The target is the transcription elongation factor GreA from Anaeroplasma, possibly a single domain of it: MVNAKQIDLTVQGKKELEDELEWRKVSERDRIKEAIQVAREQGDLSENADYTSAREEQSKNEARITEIEDMLKHARIVEITTIKIRYVAKNLVKEFQVCGSETDPFAGKISNESPLAKAVLGHKAGDHVFMTTETGKDMEIEVLEIKK

The starting design is a minibinder of 65 residues: GNPEYRALERMIRRALTTRPSPRFLRRLARAYRRFARRHAGERGMRRYIAVLDDKLDAIDIYYAQ

Here is the predicted structure of the unmutated complex.
């Protein structure tokens, strides 16, 4: 892997990482520190399972904190829109994430440049949109939901 | 069977497996319309025309996404 660590995050995704980071730095770190202190007060550390377990939790928590801080340091905020639509002629409902550069048809991620995205973005739930397909047909699409 | 039908099946398979150009899809659509028009009055061909039309709809959905 190239050492470029740029990570695309939605506003919501960044918020979630920030919330986790705060919880791990403010609440979880203190809980673990207390657990280590209590275990040490029991005496012999060489065969103390509680002490060993608490130290393992500490290592994992600190590693995760470092990971999140690195992700946030290299984050680029991107907008991802979720659409839910119905292909009217087939009565087929599908849900997609509309992305700028990352597409994965198996995961339901489509480009904002795709014909479907272009036809649907800017509309509201309940709207019916018509697009001319690549084979020259008219395709009717019902917008069921658009969520940012 | 019908060589024209088999040619359409090959083009459809290519469209669904290799994602060729919009020009190819327009050529496929023209070939389908020619087939459908030629055989529209033939009772036994209605289901074959319907099958091809359904496959073109699937192609259009695939390419819209």
């Amino acid at each position: 892997m190239v050492n470029a660590k740029q990570i695309d995050l939605t506003v919501q995704g960044k918020k979630e990482l920030e919330d986790e980071l705060e919880w791990r730095k403010v609440s979880e770190r203190d809980r673990i520190k207390e657990a280590i202190q209590v275990a040490r007060e029991q005496g012999d550390l060489s065969e103390n399972a509680d002490y060993t377990s608490a130290r393992e939790e500490q290592s994992k928590n600190e590693a995760r904190i470092t990971e999140i801080e690195d992700m946030l340091k290299h984050a680029r905020i991107v907008e991802i829109t979720t659409i839910k639509i119905r292909y009217v002629a087939k009565n087929l409902v599908k849900e997609f994430q509309v992305c700028g550069s990352e597409t994965d048809p198996f995961a339901g991620k489509i480009s904002n440049e795709s014909p479907l995205a272009k036809a649907v973005l800017g509309h509201k739930a309940g709207d019916h949109v018509f697009m001319t397909t690549e084979t020259g047909k008219d395709m009717e699409i019902e917008v069921l939901e658009i969520k940012k | 069977g019908n060589p024209e039908y088999r040619a359409l099946e090959r083009m459809i398979r290519r469209a669904l497996t290799t994602r060729p150009s919009p020009r190819f899809l327009r050529r496929l659509a023209r070939a389908y319309r020619r087939f459908a028009r030629r055989h529209a009055g033939e009772r036994g061909m209605r289901r074959y025309i319907a099958v091809l039309d359904d496959k073109l709809d699937a192609i259009d959905i695939y390419y819209a996404q």

The site centers on a stretch of the target that runs from T133 in one strand, through the loop residues E134 and T135, to G136 and K137 in the next. The binder's helix 2 meets this loop through L25, A29 and R33. From helix 3, D60 hydrogen bonds to the two threonines, D53 and D57 form salt bridges with K137, and D54 forms one with the target's K90. The binder's C-terminal end reaches a more hydrophobic surface that includes Y87, F96, L116 and M139. Throughout, residues numbered up to 65 belong to the binder and higher numbers to the target.

All structures and effects described here are computed, not measured, and come from evaluating the interface of predicted complexes. Each mutant is made from the best design so far, called the working design, and compared with it.

The first mutant, D53P, is predicted to be strongly deleterious. The aspartate in helix 3 pairs with the target's K137, and with proline there the binder can no longer be placed reliably. Proline has neither a charge nor a backbone NH, so it probably costs the salt bridge and distorts the helix as well.

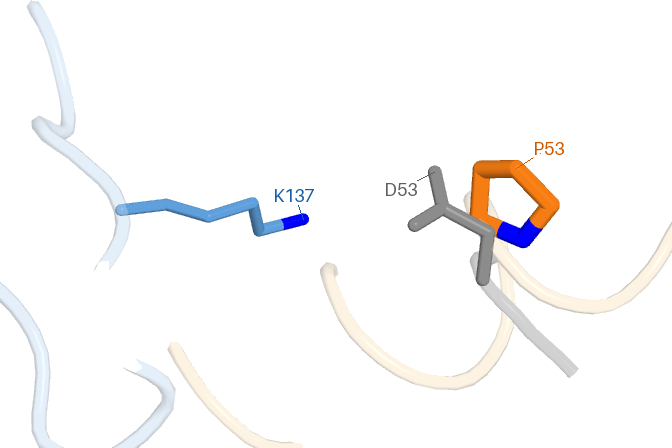
Close-up of D53P with the target's K137, showing the old side chain in gray, the new one in orange and the target in blue. Throughout, dashed lines are the polar contacts of just the one model drawn; the text goes by what most predictions agree on, which may be fewer bonds.

L56I, one turn further along helix 3, is predicted to improve binding. Leucine only grazes the target's T135 and K137, whereas isoleucine rests against T135. The two are the same size, but isoleucine branches nearer the backbone, which may put its bulk where the threonine can reach it. This mutant becomes the working design.

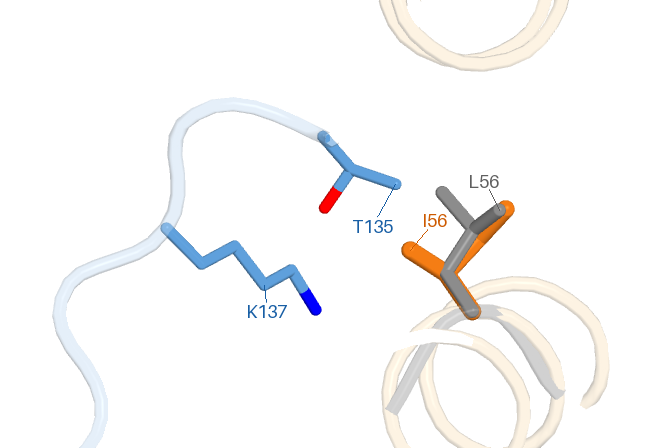
The L56I swap beside target residues T135 and K137.

A64N is predicted to impair binding severely. The alanine, near the end of helix 3, makes a backbone-to-backbone hydrogen bond with the target's L116, and the mutant yields no dependable model of the complex. A plausible reason is that a polar amide is hard to accommodate in largely hydrophobic surroundings.

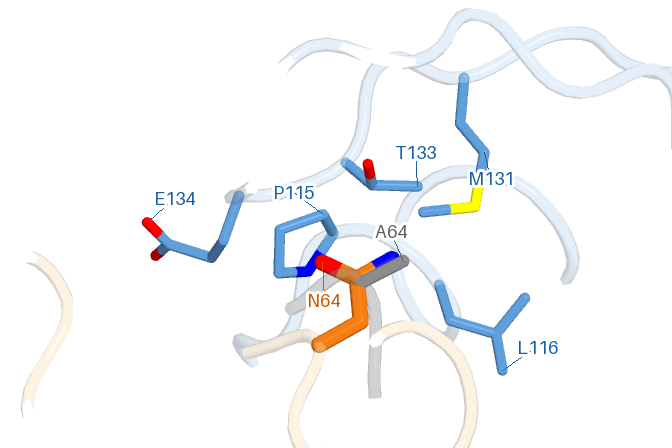
A64N among the target's P115, L116, M131, T133 and E134.

The double mutant A29T and I56E is also predicted to be highly deleterious. Both original side chains lie against the target's T135, one from helix 2 and one from helix 3, and after the swaps the binder's position is uncertain. Threonine could crowd the loop, and glutamate puts a charge in a nonpolar contact, but their effects cannot be separated.

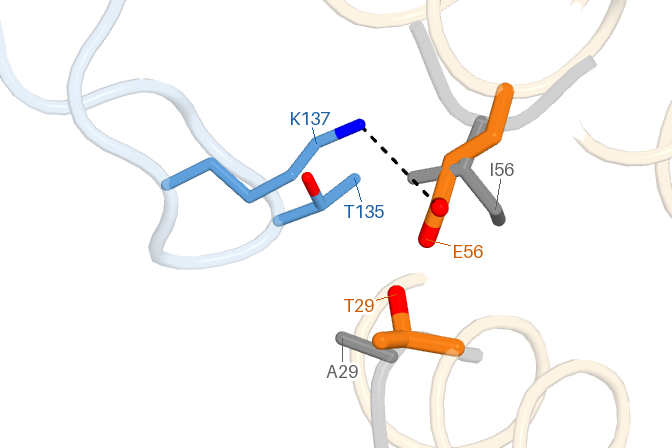
I56E and A29T with target residues T135 and K137.

With L25N, in helix 2, the prediction is for impaired binding. Leucine leans on the target's E134, while asparagine only brushes E134 and T135. The binder's D57 gains a salt bridge with K90, yet the mutant still falls behind, which suggests that nonpolar cover for the loop is worth more.

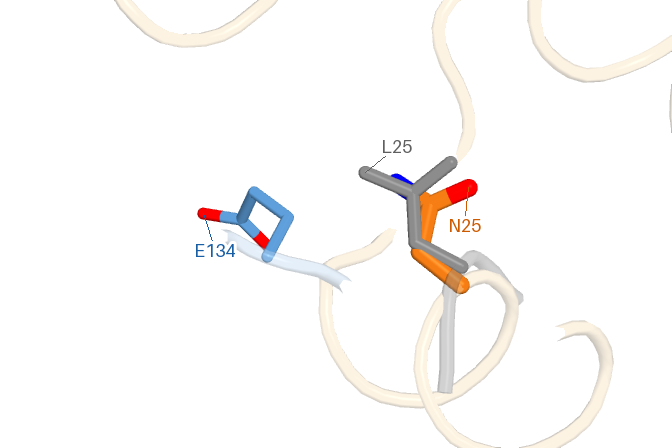
L25N next to the target's E134.

D53Y is predicted to impair binding greatly. Tyrosine lies against the target's K137 and makes a backbone hydrogen bond to it, but the salt bridge is gone, as is the hydrogen bond from the binder's R33 to the T135 backbone. Bulk seems a poor substitute for a negative charge opposite this lysine.

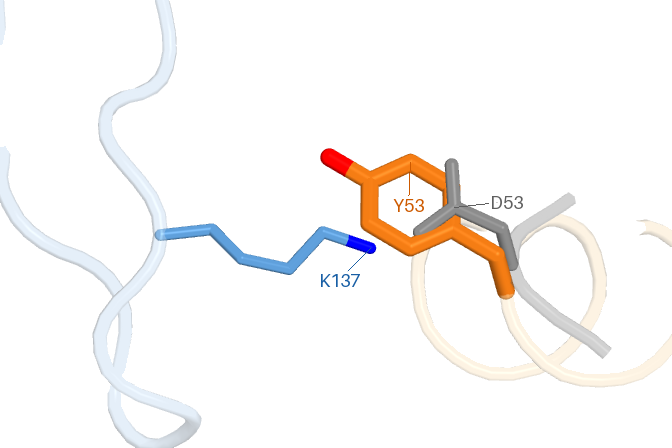
D53Y and the target's K137.

The R33P swap is predicted to be deleterious. Arginine reaches from helix 2 to hydrogen bond with the backbone of the target's T135, whereas proline keeps no stable contact with the target. The cost may come from the lost bond, from a disturbed helix, or from both.

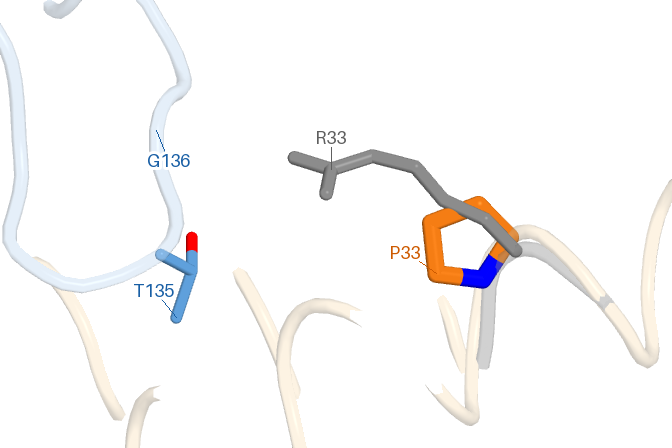
R33P near target residues T135 and G136.

R26K, also in helix 2, is predicted to be neutral. Arginine makes only a glancing contact with the target's E134, and lysine makes no lasting one. The charge is conserved and there is little contact to lose, so the working design keeps its arginine.

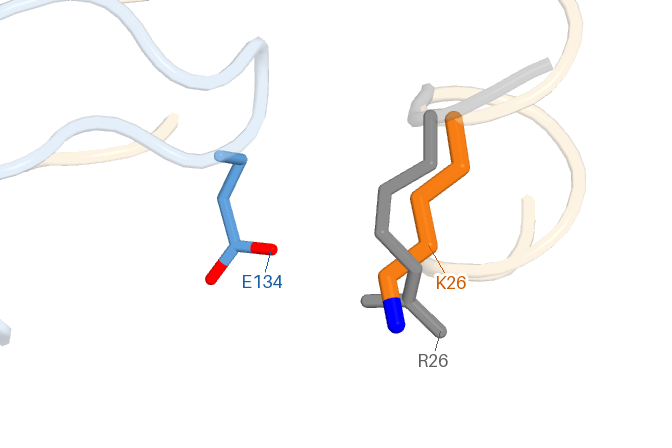
R26K shown with the target's E134.

D53Q is predicted to impair binding, though less than proline or tyrosine at this position. Glutamine hardly reaches the target's K137, and the R33 bond to T135 again disappears, although D57 picks up a salt bridge with K90. All these replacements remove the negative charge, which supports the inference that pairing with K137 matters at position 53.

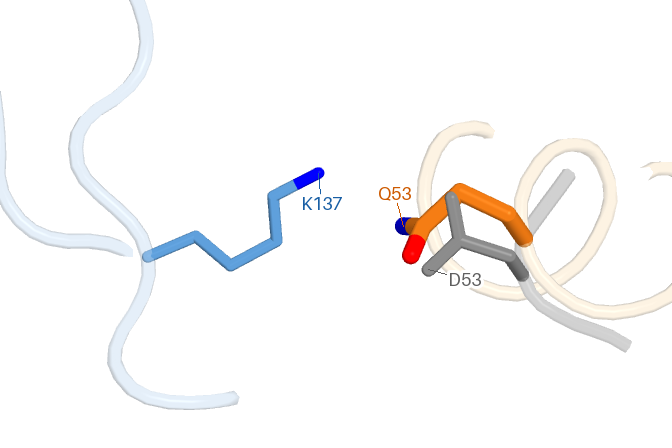
D53Q opposite the target's K137.

For A29G, the predicted effect is beneficial. Alanine presses against the target's T135 and glycine scarcely meets it, while the binder's Q65 gains contact with Y87 at the far end of the site. Glycine usually destabilizes a helix, but removing the methyl group may let helix 2 settle more comfortably over the loop. The swap joins L56I in the working design.

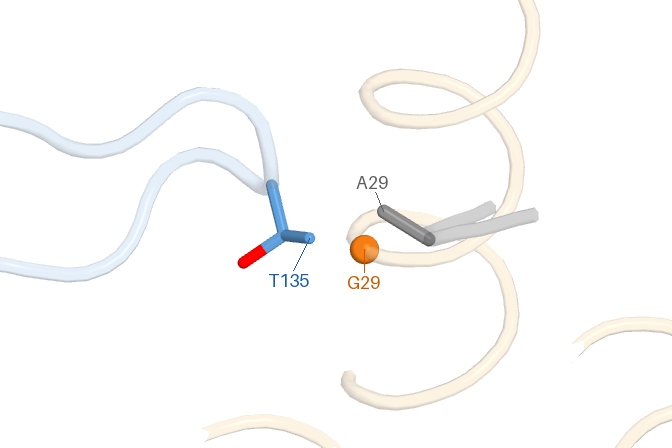
A29G beside the target's T135.

R19P, in a loop of the binder, is predicted to be deleterious. Neither residue holds a contact with the target, so nothing local explains the result. Elsewhere, L25, R26 and D53 gain contacts around the target's loop, while the backbone hydrogen bonds linking D54 to K90 and D60 to T135 are lost, along with Q65's packing against Y87. A stiffer loop may change how the helices are presented.

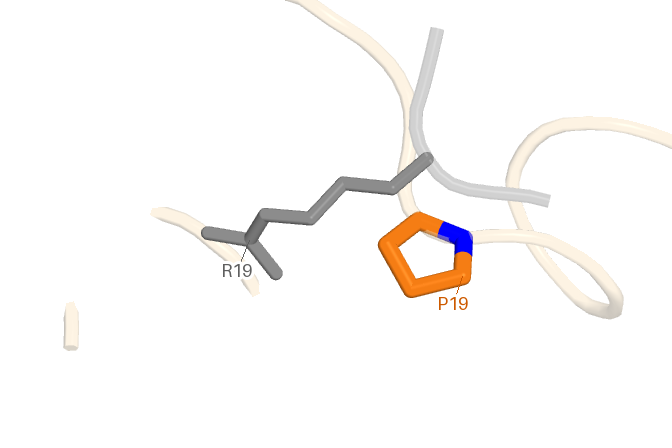
Close-up of R19P, with no target residue near enough to be drawn.

R26Y and A64L together are predicted to leave binding essentially unchanged. Tyrosine replaces a faint contact with the target's E134 by a backbone-to-backbone hydrogen bond to it, and lies against G136. Leucine preserves the backbone bond to L116 and reaches M131 and M139. R33 and D57 also gain contacts, but D54, I56 and I61 lose some, so the changes may cancel. Position 64 appears to have room for a nonpolar side chain, at least in this pairing. Neither swap is kept.

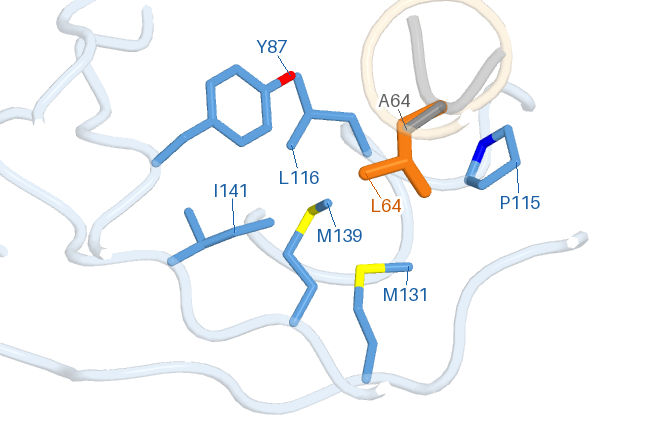
A64L among target residues Y87, P115, L116, M131, M139 and I141.

R26K, now made with glycine at position 29, is again predicted to be neutral. Lysine skims the target's E134 just as arginine does, and the binder's D57 adds a contact with K90. The choice between these basic residues seems to matter little, and arginine stays.

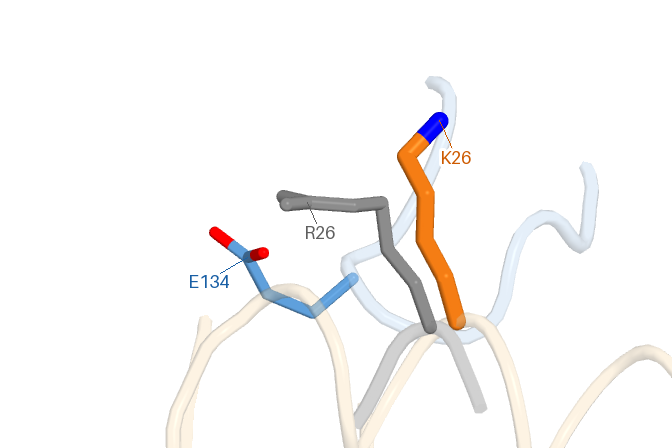
The R26K swap near the target's E134.

Y63F, late in helix 3, is predicted to impair binding. Tyrosine lightly touches the target's P115 and E134, whereas phenylalanine lies against F106. L25 and D57 gain contacts, but A64 loses its backbone bond to L116, D54 its backbone bond with K90, and Q65 its packing against Y87. Removing the hydroxyl may draw the ring toward a different surface and unseat the end of the helix.

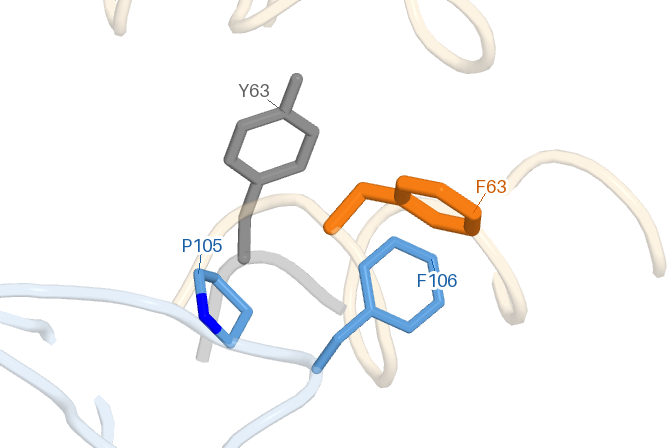
Y63F with the target's P105 and F106, the old binder being overlaid on the new pose.

A strongly deleterious effect is predicted for D60N. Aspartate hydrogen bonds to the target's T133 and T135 and to the T135 backbone. Asparagine keeps the bonds to both threonines and touches M139, but loses the backbone bond, and the binder shifts on the target. R19, P22 and L25 find new contacts while D54, I56 and I61 lose old ones. A carboxylate accepts hydrogen bonds through both oxygens, and turning one into a donor probably spoils the fit to the loop.

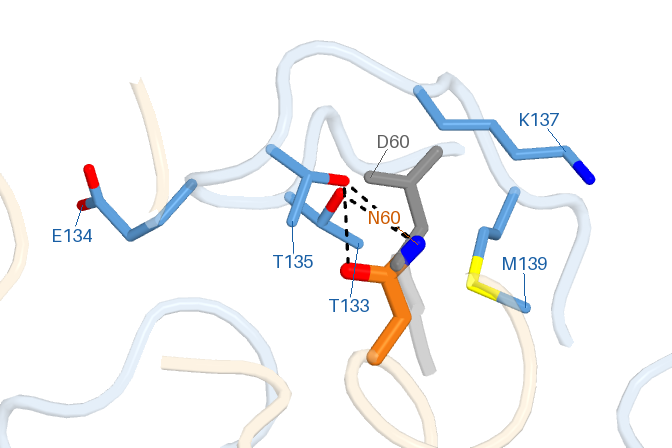
D60N facing target residues T133, E134, T135, K137 and M139.

Y63R combined with Q65L is predicted to be beneficial. Where tyrosine was only loosely engaged, arginine lies along the target's E134 and forms a salt bridge with it. At the C-terminus, glutamine's hydrogen bond to Y87 and packing against Y87 and F96 give way to a leucine nestled among F96, P105 and I110. L25 gains contact with T135, while D54, I56 and I61 each give up a contact. Both swaps suit their surroundings chemically, but neither is tested alone, so the credit belongs to the pair. Both enter the working design.

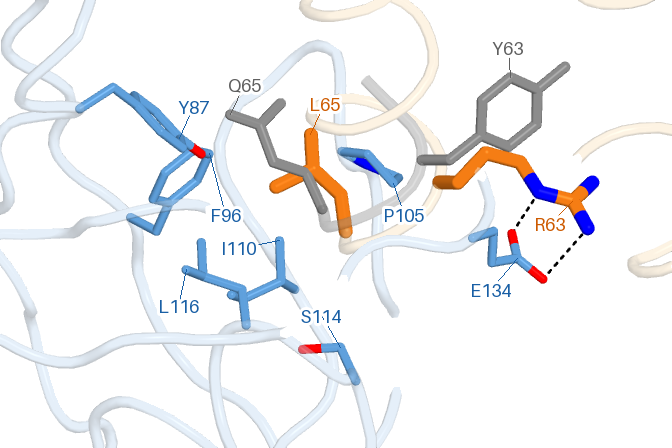
Q65L and Y63R with the target's Y87, F96, P105, I110, L116 and E134.

L25I is predicted to make no appreciable difference. Isoleucine covers the target's E134 and T135 as leucine does. Given the earlier result with asparagine, the position seems to need a nonpolar side chain of about this size, with branching less important. Leucine is retained.

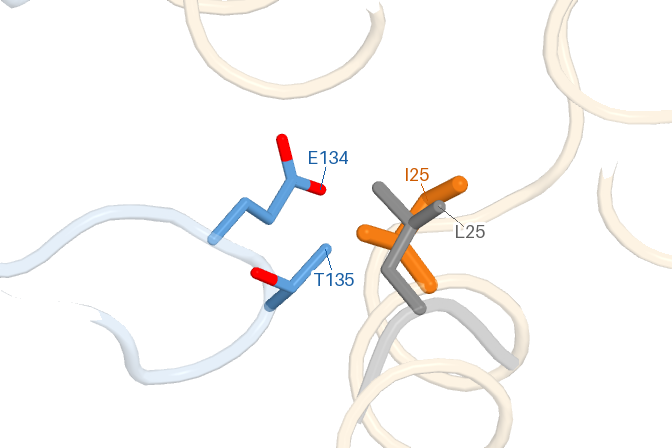
L25I alongside target residues E134 and T135.

The mutant carrying D60H and A64V is predicted to impair binding sharply. Histidine still bonds to the target's T133 and T135 and reaches M139, but lacks aspartate's bond to the T135 backbone. Valine contacts F96, P105, I110 and L116, but loses the backbone bond to L116. The binder moves, and although R26, D53 and D57 gain contacts, R63 lets go of E134 and L65 of F96. The resemblance to D60N casts suspicion on the histidine, though valine may contribute.

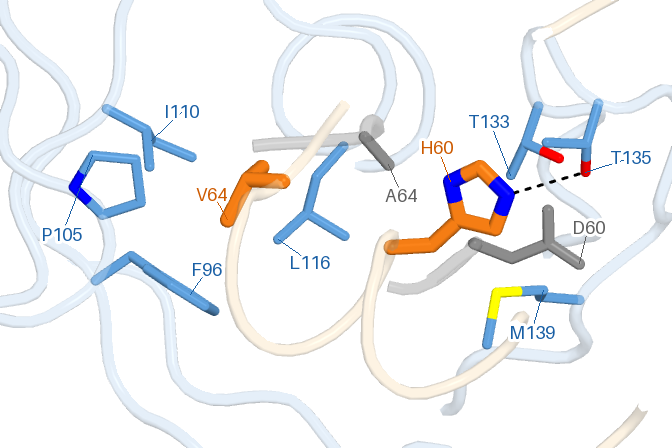
D60H and A64V among the target's F96, P105, I110, L116, T133, T135 and M139.

G29A, which restores the starting residue, is predicted to be strongly deleterious. Alanine again presses on the target's T135 where glycine hardly met it, and the binder's L25 loses its own contact with T135. This agrees with the earlier gain from A29G and suggests that even a methyl group holds helix 2 away from the loop, although the contacts alone do not account for so large an effect.

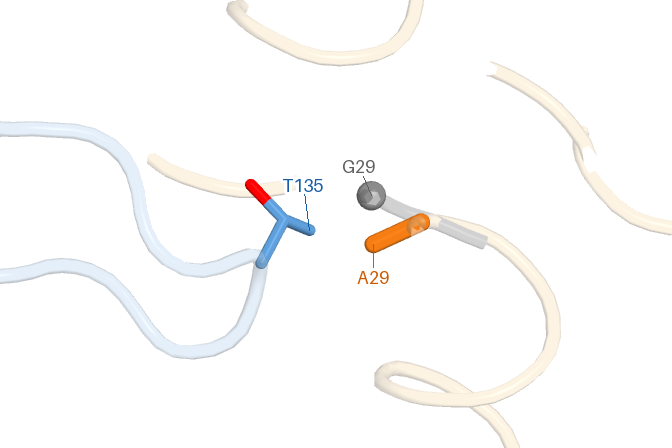
G29A next to the target's T135.

The best design overall carries A29G, L56I, Y63R and Q65L. Its interface is modelled with confidence, and it is predicted to bind far better than the starting design. Its sequence is: GNPEYRALERMIRRALTTRPSPRFLRRLGRAYRRFARRHAGERGMRRYIAVLDDKIDAIDIYRAL

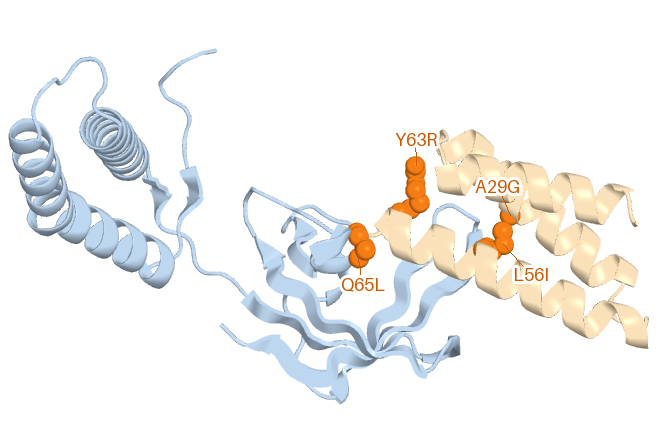
The final complex, with the target in pale blue, the binder in pale orange and the side chains that differ from the start as orange spheres.

The predictions favor a binder that closely surrounds the target's loop from T133 to K137. Aspartate at position 60 bonds to both threonines and the T135 backbone, and aspartate at 53 pairs with K137. Around T135 they favor isoleucine at 56, leucine or isoleucine at 25, arginine at 33 to reach the backbone, and glycine at 29 to leave room. Position 26 is more forgiving. The binder's D54 and D57 face the lysines K90 and K137, and I61 covers Y87 and M139, but these roles rest on the models alone because none of those binder positions is varied.

At the C-terminal end, the predictions favor keeping the backbone bond from position 64 to the target's L116, along with the pairing of arginine at 63 for E134 and leucine at 65 for the hydrophobic patch of F96, P105 and I110. They disfavor removing the charge at 53 or 60, asparagine at 25 or 64, added bulk at 29, phenylalanine at 63, and proline at 19, 33 or 53. Extra contacts elsewhere do not make up for losing the salt bridge from position 53 or the backbone hydrogen bonds to T135 and L116.